# Reshaping a minibinder for an Enterococcus nucleotidase

A tryptophan stands out in a loop of the target, a nucleotidase from Enterococcus. Around it lies a site of aromatic rings, leucines and charged side chains, and facing that site is a helical minibinder of 66 residues.

Target sequence: MEIIAIDIDGTLTGNELECQLYSKWLGRKIKPSELTDYDVTKVLGMTKEFEKLKWLENAFYFYKNVEIDEIATKKIMEIASGYDHVIIMTKRFGWSSTVTSEWLDTHNIRYDKLVCTNEYSKMLFLDAYGITGIVEDNPYLTREIKNCRKGIKTYLVERPYNSVDDCDVYIKGSF

Starting binder sequence: MTRRERMRFLELARAEFEQSYAKLKRELRRTDDPEEKKHIRESLRKRKLLIKIVRKAIRRLRREGR

Backbone model:
């Protein structure tokens, strides 16, 4: 049985609303090209505490309103059609399952199960759900999987903060 | 969002973080695998920081409402 896990934020979604929020919080124009590290606190001049607070305050708004990356999503759904089971696996907060499922339905994303890990490491979930493929934007996660879970095929959506070297399959996204 | 809606979401987040922190602590005591213990401890540290941040936000929002 082949089971694919698909991330939401940065994978099915673009950076437009994300950068609008960063621009508002920092008082200057932040472009997607400035997101050169997955951990934005390393490149945008904010502390981890500030970032966490702002995301806590704005998470519901973001989850409801974030734009889909149509180019990446089309390719991801084509890849997912080769799998027996599709799990949407996101680090979004546990309370977000309703707003998240509504977003997925609005954008016609076909899936069998939604798992909100509530900020827990996805590494804790891979074996429990029998994951054989994973689609992500996070190069730290795909590198760890390549090192520790070689039976899992890694797909990475191209973003300024990742590289073809961090995955088995590199997917073109919107810019 | 209104101040009331913001307070409601912050209180829900705090409650959920506190419940999951307690659940993770129980899981840590029942786990024998050193690598799994490592991931659980990292999650506990992150959750403790989130609880601190959300409590601070709630206190600030209560003061601003006076």
């Amino acid at each position: 049985m082949e089971i694919i896990a698909i991330d939401i934020d940065g994978t099915l979604t673009g950076n437009e609303l994300e950068c609008q929020l960063y621009s508002k919080w920092l008082g200057r124009k932040i472009k997607p090209s400035e997101l050169t590290d997955y951990d934005v606190t390393k490149v945008l001049g904010m502390t981890k505490e500030f970032e966490k607070l702002k995301w806590l305050e704005n998470a519901f708004y973001f989850y409801k309103n974030v734009e889909i990356d149509e180019i990446a999503t089309k390719k991801i759904m084509e890849i997912a059609s080769g799998y027996d089971h599709v799990i949407i696996m996101t680090k979004r907060f546990g309370w977000s399952s309703t707003v998240t499922s509504e977003w997925l339905d609005t954008h016609n994303i076909r899936y069998d199960k939604l798992v909100c890990t509530n900020e827990y490491s996805k590494m804790l979930f891979l074996d429990a759900y029998g994951i054989t493929g994973i689609v992500e934007d996070n190069p730290y996660l795909t590198r760890e999987i390549k090192n520790c879970r070689k039976g899992i095929k890694t797909y990475l959506v191209e973003r300024p903060y990742n590289s073809v070297d961090d995955c088995d399959v590199y997917i073109k996204g919107s810019f | 969002m209104t101040r009331r809606e913001r307070m409601r979401f912050l209180e829900l987040a705090r409650a959920e973080f506190e419940q999951s922190y307690a659940k993770l602590k129980r899981e840590l005591r029942r786990t024998d695998d050193p690598e799994e213990k490592k991931h659980i401890r990292e999650s506990l540290r992150k959750r403790k920081l989130l609880i601190k941040i959300v409590r601070k936000a709630i206190r600030r929002l209560r003061r601003e409402g006076r």

Each variant carries one binder mutation and is compared with the current lead, the best design so far. All structures and changes in binding described here are computed predictions, not measurements.

## 1. Phenylalanine 17 to tryptophan

Phe17, in the binder's first helix, rests against the target's Leu56 and Phe93. With tryptophan here, the design is a poorer predicted binder, and the starting sequence stays. The variant cannot be placed reliably on the target; perhaps the double ring is too bulky.

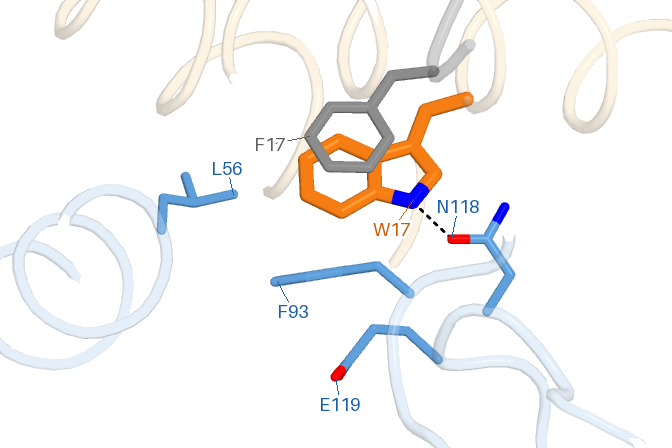
Phenylalanine 17 to tryptophan, with the old side chain in gray, the new in orange, and target Leu56, Phe93, Asn118 and Glu119 in blue. Here and below, any dashes link polar atoms that lie close in one sampled model; the text goes by what most predictions agree on, which may be fewer bonds.

## 2. Serine 20 to leucine

One turn along, the binder's Ser20 only grazes target Asn118 and Tyr120. Leucine is predicted to weaken binding and is dropped. No dependable complex emerges, so it is only a guess that the larger side chain crowds this target loop.

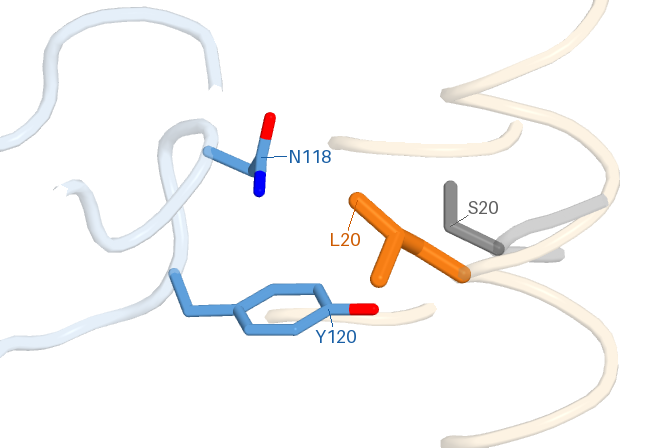
Serine 20 to leucine, beside target Asn118 and Tyr120.

## 3. Isoleucine 53 to valine

Ile53, in the binder's second helix, nestles among Glu49, Lys52, Leu53 and Leu56 of a target helix. The valine variant scores above the starting design and becomes the current lead.

Valine keeps the same neighbors with one carbon fewer. Nearby, binder Leu49 now meets target Lys48 and Glu49, and the binder's own Lys52 forms a salt bridge with that glutamate. The smaller side chain may let the helices settle together.

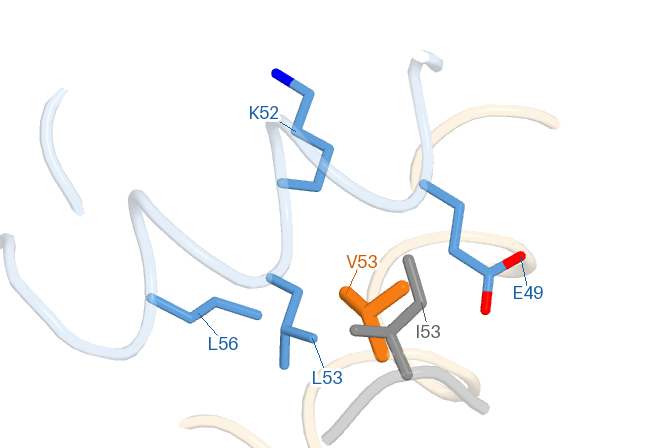
Isoleucine 53 to valine, among target Glu49, Lys52, Leu53 and Leu56.

## 4. Alanine 57 to asparagine

The binder's Ala57 lightly brushes target Leu53 and Glu57. The asparagine variant is expected to be a much weaker binder and is discarded. Its placement is uncertain, but asparagine is larger, more polar and less suited to a helix than alanine, and any of these could matter.

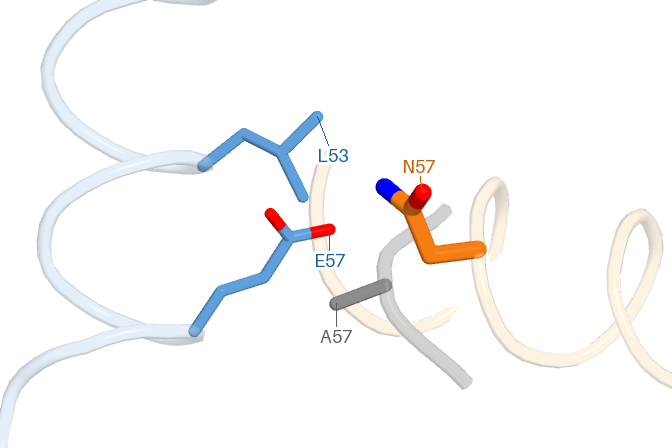
Alanine 57 to asparagine, facing target Leu53 and Glu57.

## 5. Glutamate 35 to glutamine

Binder Glu35 lies near another negative charge, the target's Glu144. Neutral glutamine leaves predicted binding about the same, so glutamate stays.

Gln35 finds no lasting partner. The salt bridge from binder Lys38 to Glu144 disappears, as do the contacts of binder His39 with target Met123 and binder Leu49 with target Lys48. These losses may offset any relief from repulsion.

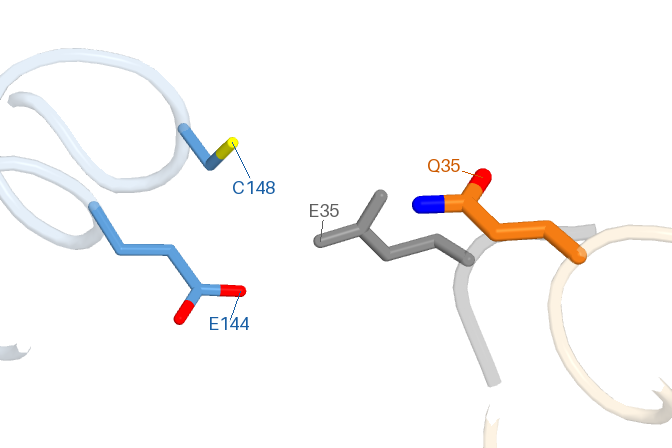
Glutamate 35 to glutamine, near target Glu144 and Cys148.

## 6. Lysine 23 to histidine

Lys23, in the binder's first helix, has no consistent contact with the target. Histidine scores about level with the current lead and is not adopted. Its ring just reaches target Tyr120, probably too lightly to matter.

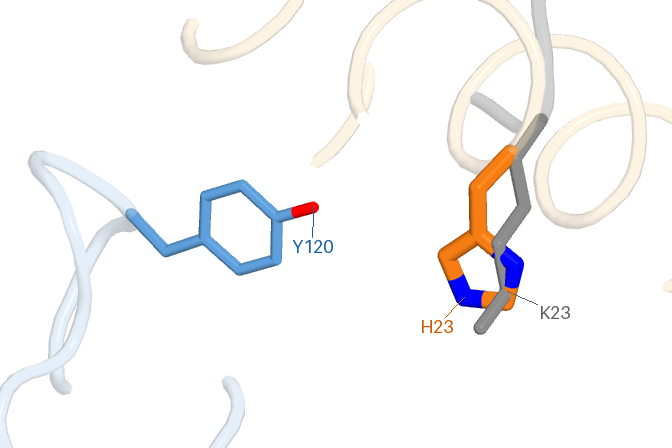
Lysine 23 to histidine, with target Tyr120.

## 7. Phenylalanine 17 to tyrosine

This mutation adds a hydroxyl to the binder ring that lies against target Leu56 and Phe93. Predicted binding is essentially unchanged, and phenylalanine remains.

Tyr17 keeps Phe93 but loses Leu56. Target Trp95 meets binder Ala13 in place of Phe9, while binder Lys38 and Val53 part from target Glu144 and Glu49, respectively. The position seems to tolerate a hydroxyl more readily than tryptophan's second ring.

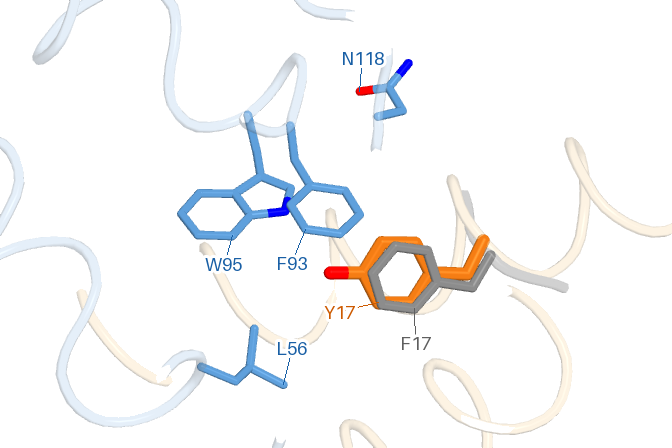
Phenylalanine 17 to tyrosine, among target Leu56, Phe93, Trp95 and Asn118.

## 8. Lysine 46 to phenylalanine

Lys46, in the binder's second helix, holds its positive charge close to the target's Lys91. Phenylalanine is far inferior by the score and is rejected. No trustworthy arrangement of the complex is found. The like-charge pairing is gone, but a broad, rigid ring may not fit here.

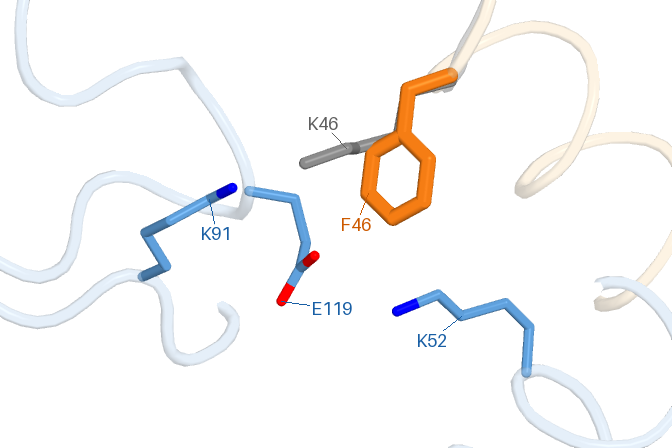
Lysine 46 to phenylalanine, near target Lys52, Lys91 and Glu119.

## 9. Methionine 1 to leucine

At the binder's amino terminus, Met1 leans on target Phe60. Leucine makes no appreciable difference to predicted binding, and the current lead stands. It touches the same ring, suggesting that either hydrophobic side chain serves.

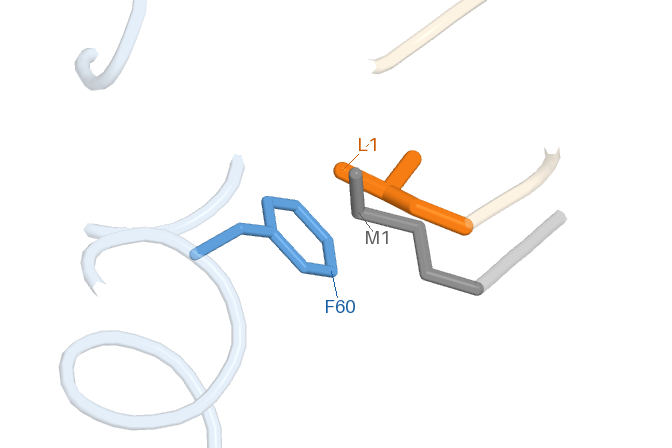
Methionine 1 to leucine, beside target Phe60.

## 10. Lysine 46 to methionine

The binder's Lys46, still close to target Lys91, is exchanged for an uncharged chain of similar length. Methionine is predicted to strengthen binding and joins Val53 in the current lead.

Met46 lies against target Lys52. Elsewhere, binder Glu16 meets target Gly94, binder Glu35 pairs with target Arg149, and binder Ser43 hydrogen-bonds to the backbone of target Ser121. Since phenylalanine also removes the charge, the benefit probably depends on being slender and flexible as well as neutral.

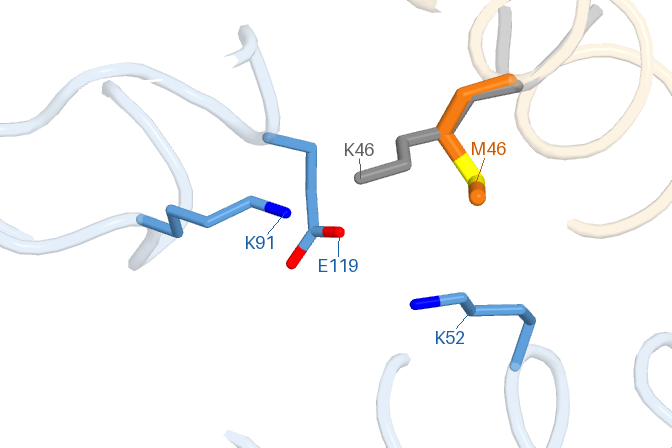
Lysine 46 to methionine, near target Lys52, Lys91 and Glu119.

## 11. Phenylalanine 9 to leucine

Phe9, in the binder's first helix, sits against target Phe60. The leucine variant is a better predicted binder, and the mutation is carried forward.

Leu9 touches both Phe60 and Trp95 of the target, although binder Ser43 loses its backbone hydrogen bond to target Ser121. Phenylalanine also reaches Trp95 in an earlier lead, so leucine's advantage may be an easier fit between the rings.

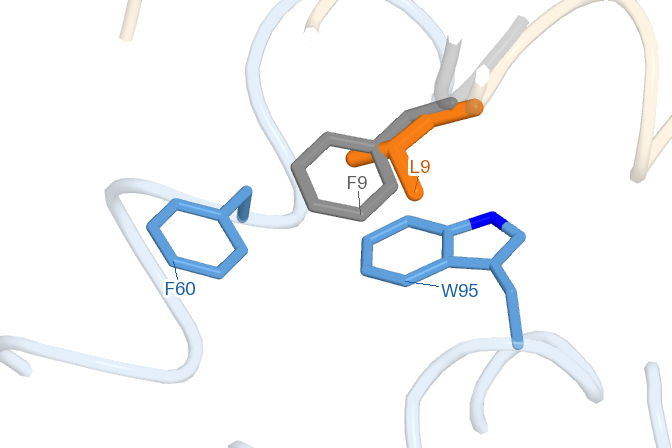
Phenylalanine 9 to leucine, with target Phe60 and Trp95.

## 12. Lysine 23 to histidine

This mutation returns in a binder that now has Leu9 and Met46, with Lys23 still lacking a regular target partner. The score again hardly moves, and lysine stays. Histidine forms no lasting contact either, which suggests that the position lies outside the working interface.

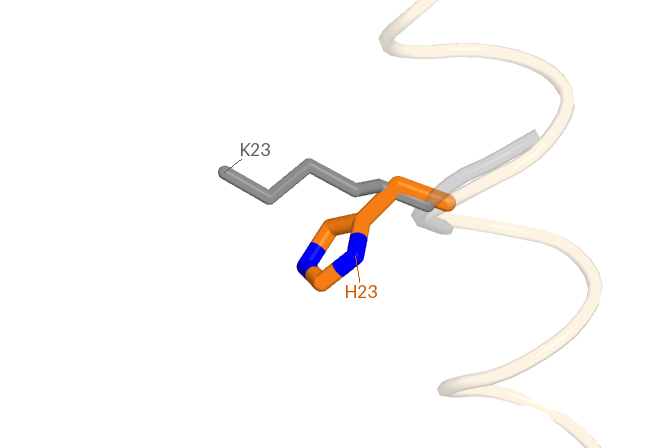
Lysine 23 to histidine, with no target residue near enough to show.

## 13. Methionine 46 to lysine

Binder Met46, which rests on target Lys52, reverts to the original residue. This variant scores far below the current lead, so methionine is retained.

The lysine again sits near target Lys91. Binder His39 loses its hydrogen bond to target Ser121, while binder Ser20 gains one to target Tyr120. The reversal supports the inference that positive charge is costly here.

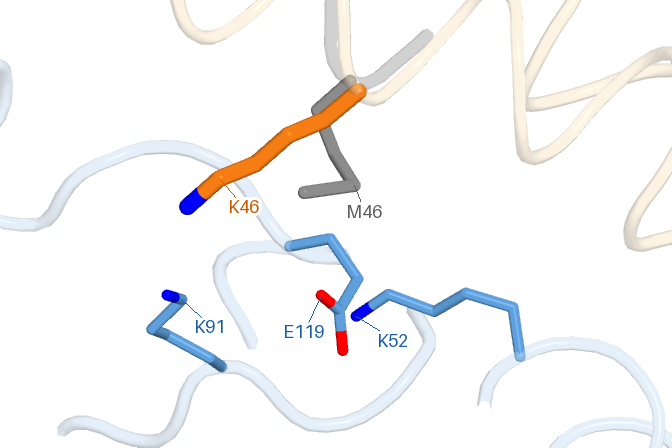
Methionine 46 to lysine, near target Lys52, Lys91 and Glu119.

## 14. Valine 53 to methionine

Binder Val53 is cradled by target Glu49, Lys52, Leu53 and Leu56. Methionine is predicted to weaken binding greatly and is not kept.

Of those neighbors, Met53 retains only Glu49. Contacts shift elsewhere too: binder Lys56 leaves target Leu53 and binder Phe17 leaves target Asn118, while binder Ile40 reaches target Leu124. Taken with the isoleucine comparison, this suggests a shallow seat best filled by a short, branched side chain.

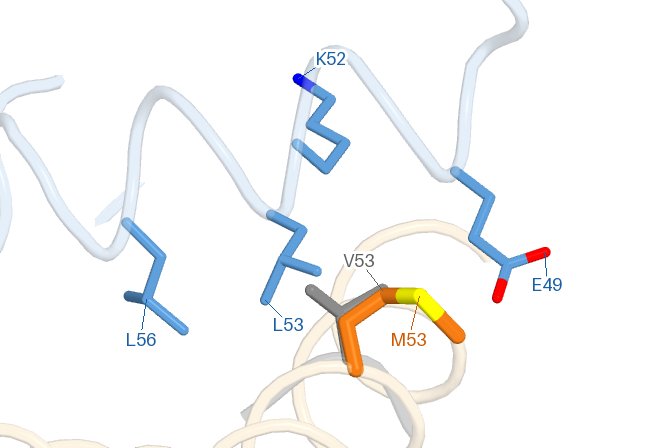
Valine 53 to methionine, among target Glu49, Lys52, Leu53 and Leu56.

## 15. Arginine 60 to serine

The binder's Arg60 lies along target Leu53 and forms a salt bridge with Glu57, though it also approaches the target's positive Lys54. The serine variant is expected to be a weaker binder, so arginine stays.

Ser60 has no steady hold on the target, and the distant bridge from binder Glu35 to target Arg149 is lost. Arginine's packing and charge pairing apparently outweigh the nearby repulsion.

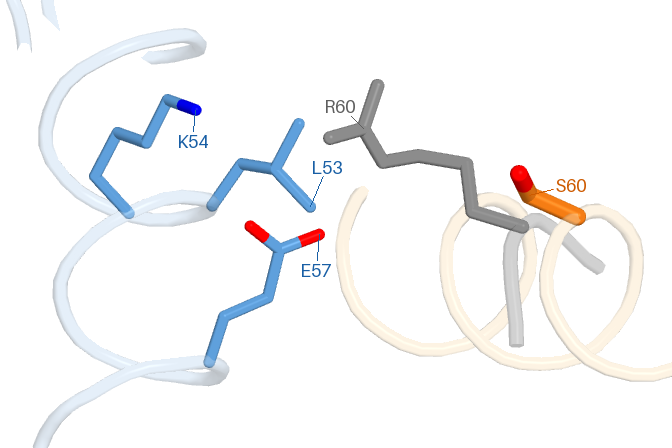
Arginine 60 to serine, facing target Leu53, Lys54 and Glu57.

## 16. Arginine 47 to lysine

Binder Arg47 hydrogen-bonds to the backbone of target Asn118 and lies against Tyr120 in the same loop. Lysine roughly ties with it by the score, leaving the current lead in place.

Lys47 preserves both interactions, so either long, positive side chain seems adequate. New hydrogen bonds link binder Ser20 to target Tyr120 and binder Ser43 to the backbone of target Ser121, without evident benefit.

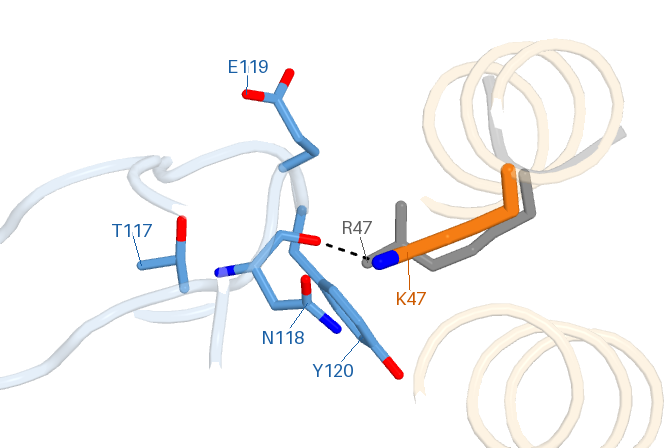
Arginine 47 to lysine, beside target Thr117, Asn118, Glu119 and Tyr120.

## 17. Leucine 50 to asparagine

Leu50, in the binder's second helix, presses against target Lys52 and Glu119. Asparagine makes a much poorer predicted binder and is set aside.

Asn50 hydrogen-bonds to both residues and still lies against Lys52. Some contacts appear elsewhere, but binder Met1, Leu9 and Leu10 lose target Phe60, Trp95 and Leu56, respectively. A polar group must shed water to enter an interface, and its new bonds may not repay that cost and the lost hydrophobic packing.

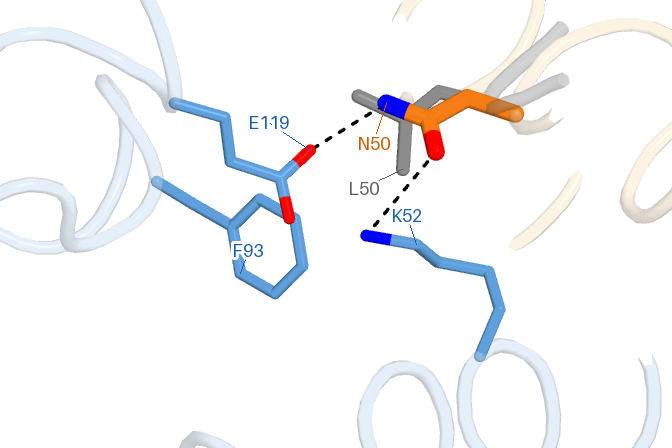
Leucine 50 to asparagine, among target Lys52, Phe93 and Glu119.

## 18. Leucine 49 to phenylalanine

The binder's Leu49 lies across target Lys48 and Glu49. With phenylalanine, the variant is far inferior by the score, and leucine remains.

The ring keeps both neighbors and adds target Lys52, which binder Met46 no longer touches. Binder Lys38 also loses its salt bridge to target Glu144, and binder His39 its hydrogen bond to target Ser121, though binder Ser20 gains a backbone bond to target Tyr120. The ring may displace the methionine and shift the helix.

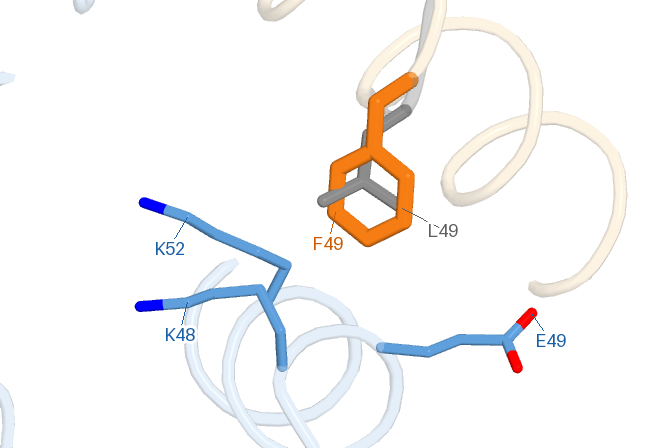
Leucine 49 to phenylalanine, against target Lys48, Glu49 and Lys52.

## The final design

The best design overall combines isoleucine 53 to valine, lysine 46 to methionine and phenylalanine 9 to leucine. It is expected to be a far stronger binder than the starting design, and its interface is modelled with confidence.

Final binder sequence: MTRRERMRLLELARAEFEQSYAKLKRELRRTDDPEEKKHIRESLRMRKLLIKVVRKAIRRLRREGR

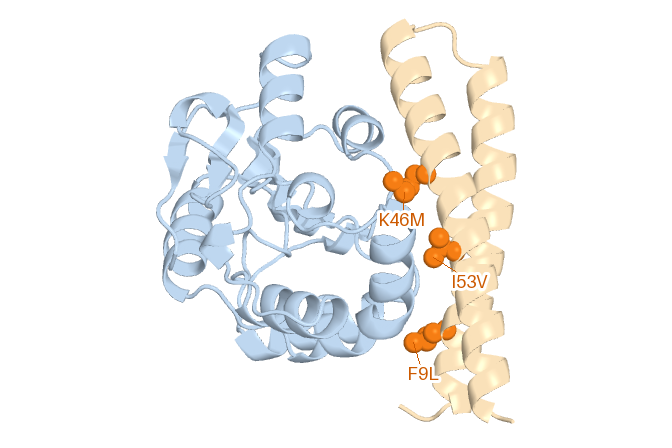
The whole final complex, with the target in pale blue, the binder in pale orange and the side chains that differ from the start as orange spheres.

## What this target wants from a binder

The predictions favor a nonpolar strip of carefully sized side chains on the binder's second helix: flexible methionine at 46, leucines at 49 and 50, and compact valine at 53. This strip covers the target helix from Lys48 to Leu56. Many of its partners are charged, but lysine and glutamate have hydrocarbon stems that can support hydrophobic packing.

On the binder's first helix, the predictions favor leucine at 9 against target Phe60 and Trp95, and a single aromatic ring at 17 against target Phe93. Polar contacts flank the nonpolar ones. Binder position 47 takes arginine or lysine to reach the backbone of target Asn118, and binder Arg60 is worth keeping opposite target Glu57. Binder positions 1, 23 and 35 are indifferent to the substitutions tried.

The predictions argue against lysine at binder position 46, phenylalanine at 46 or 49, tryptophan at 17, leucine at 20, methionine at 53, asparagine at 50 or 57, and serine at 60. They favor side chains that fit the available space and leave neighboring contacts intact, even over ones that make additional contacts of their own.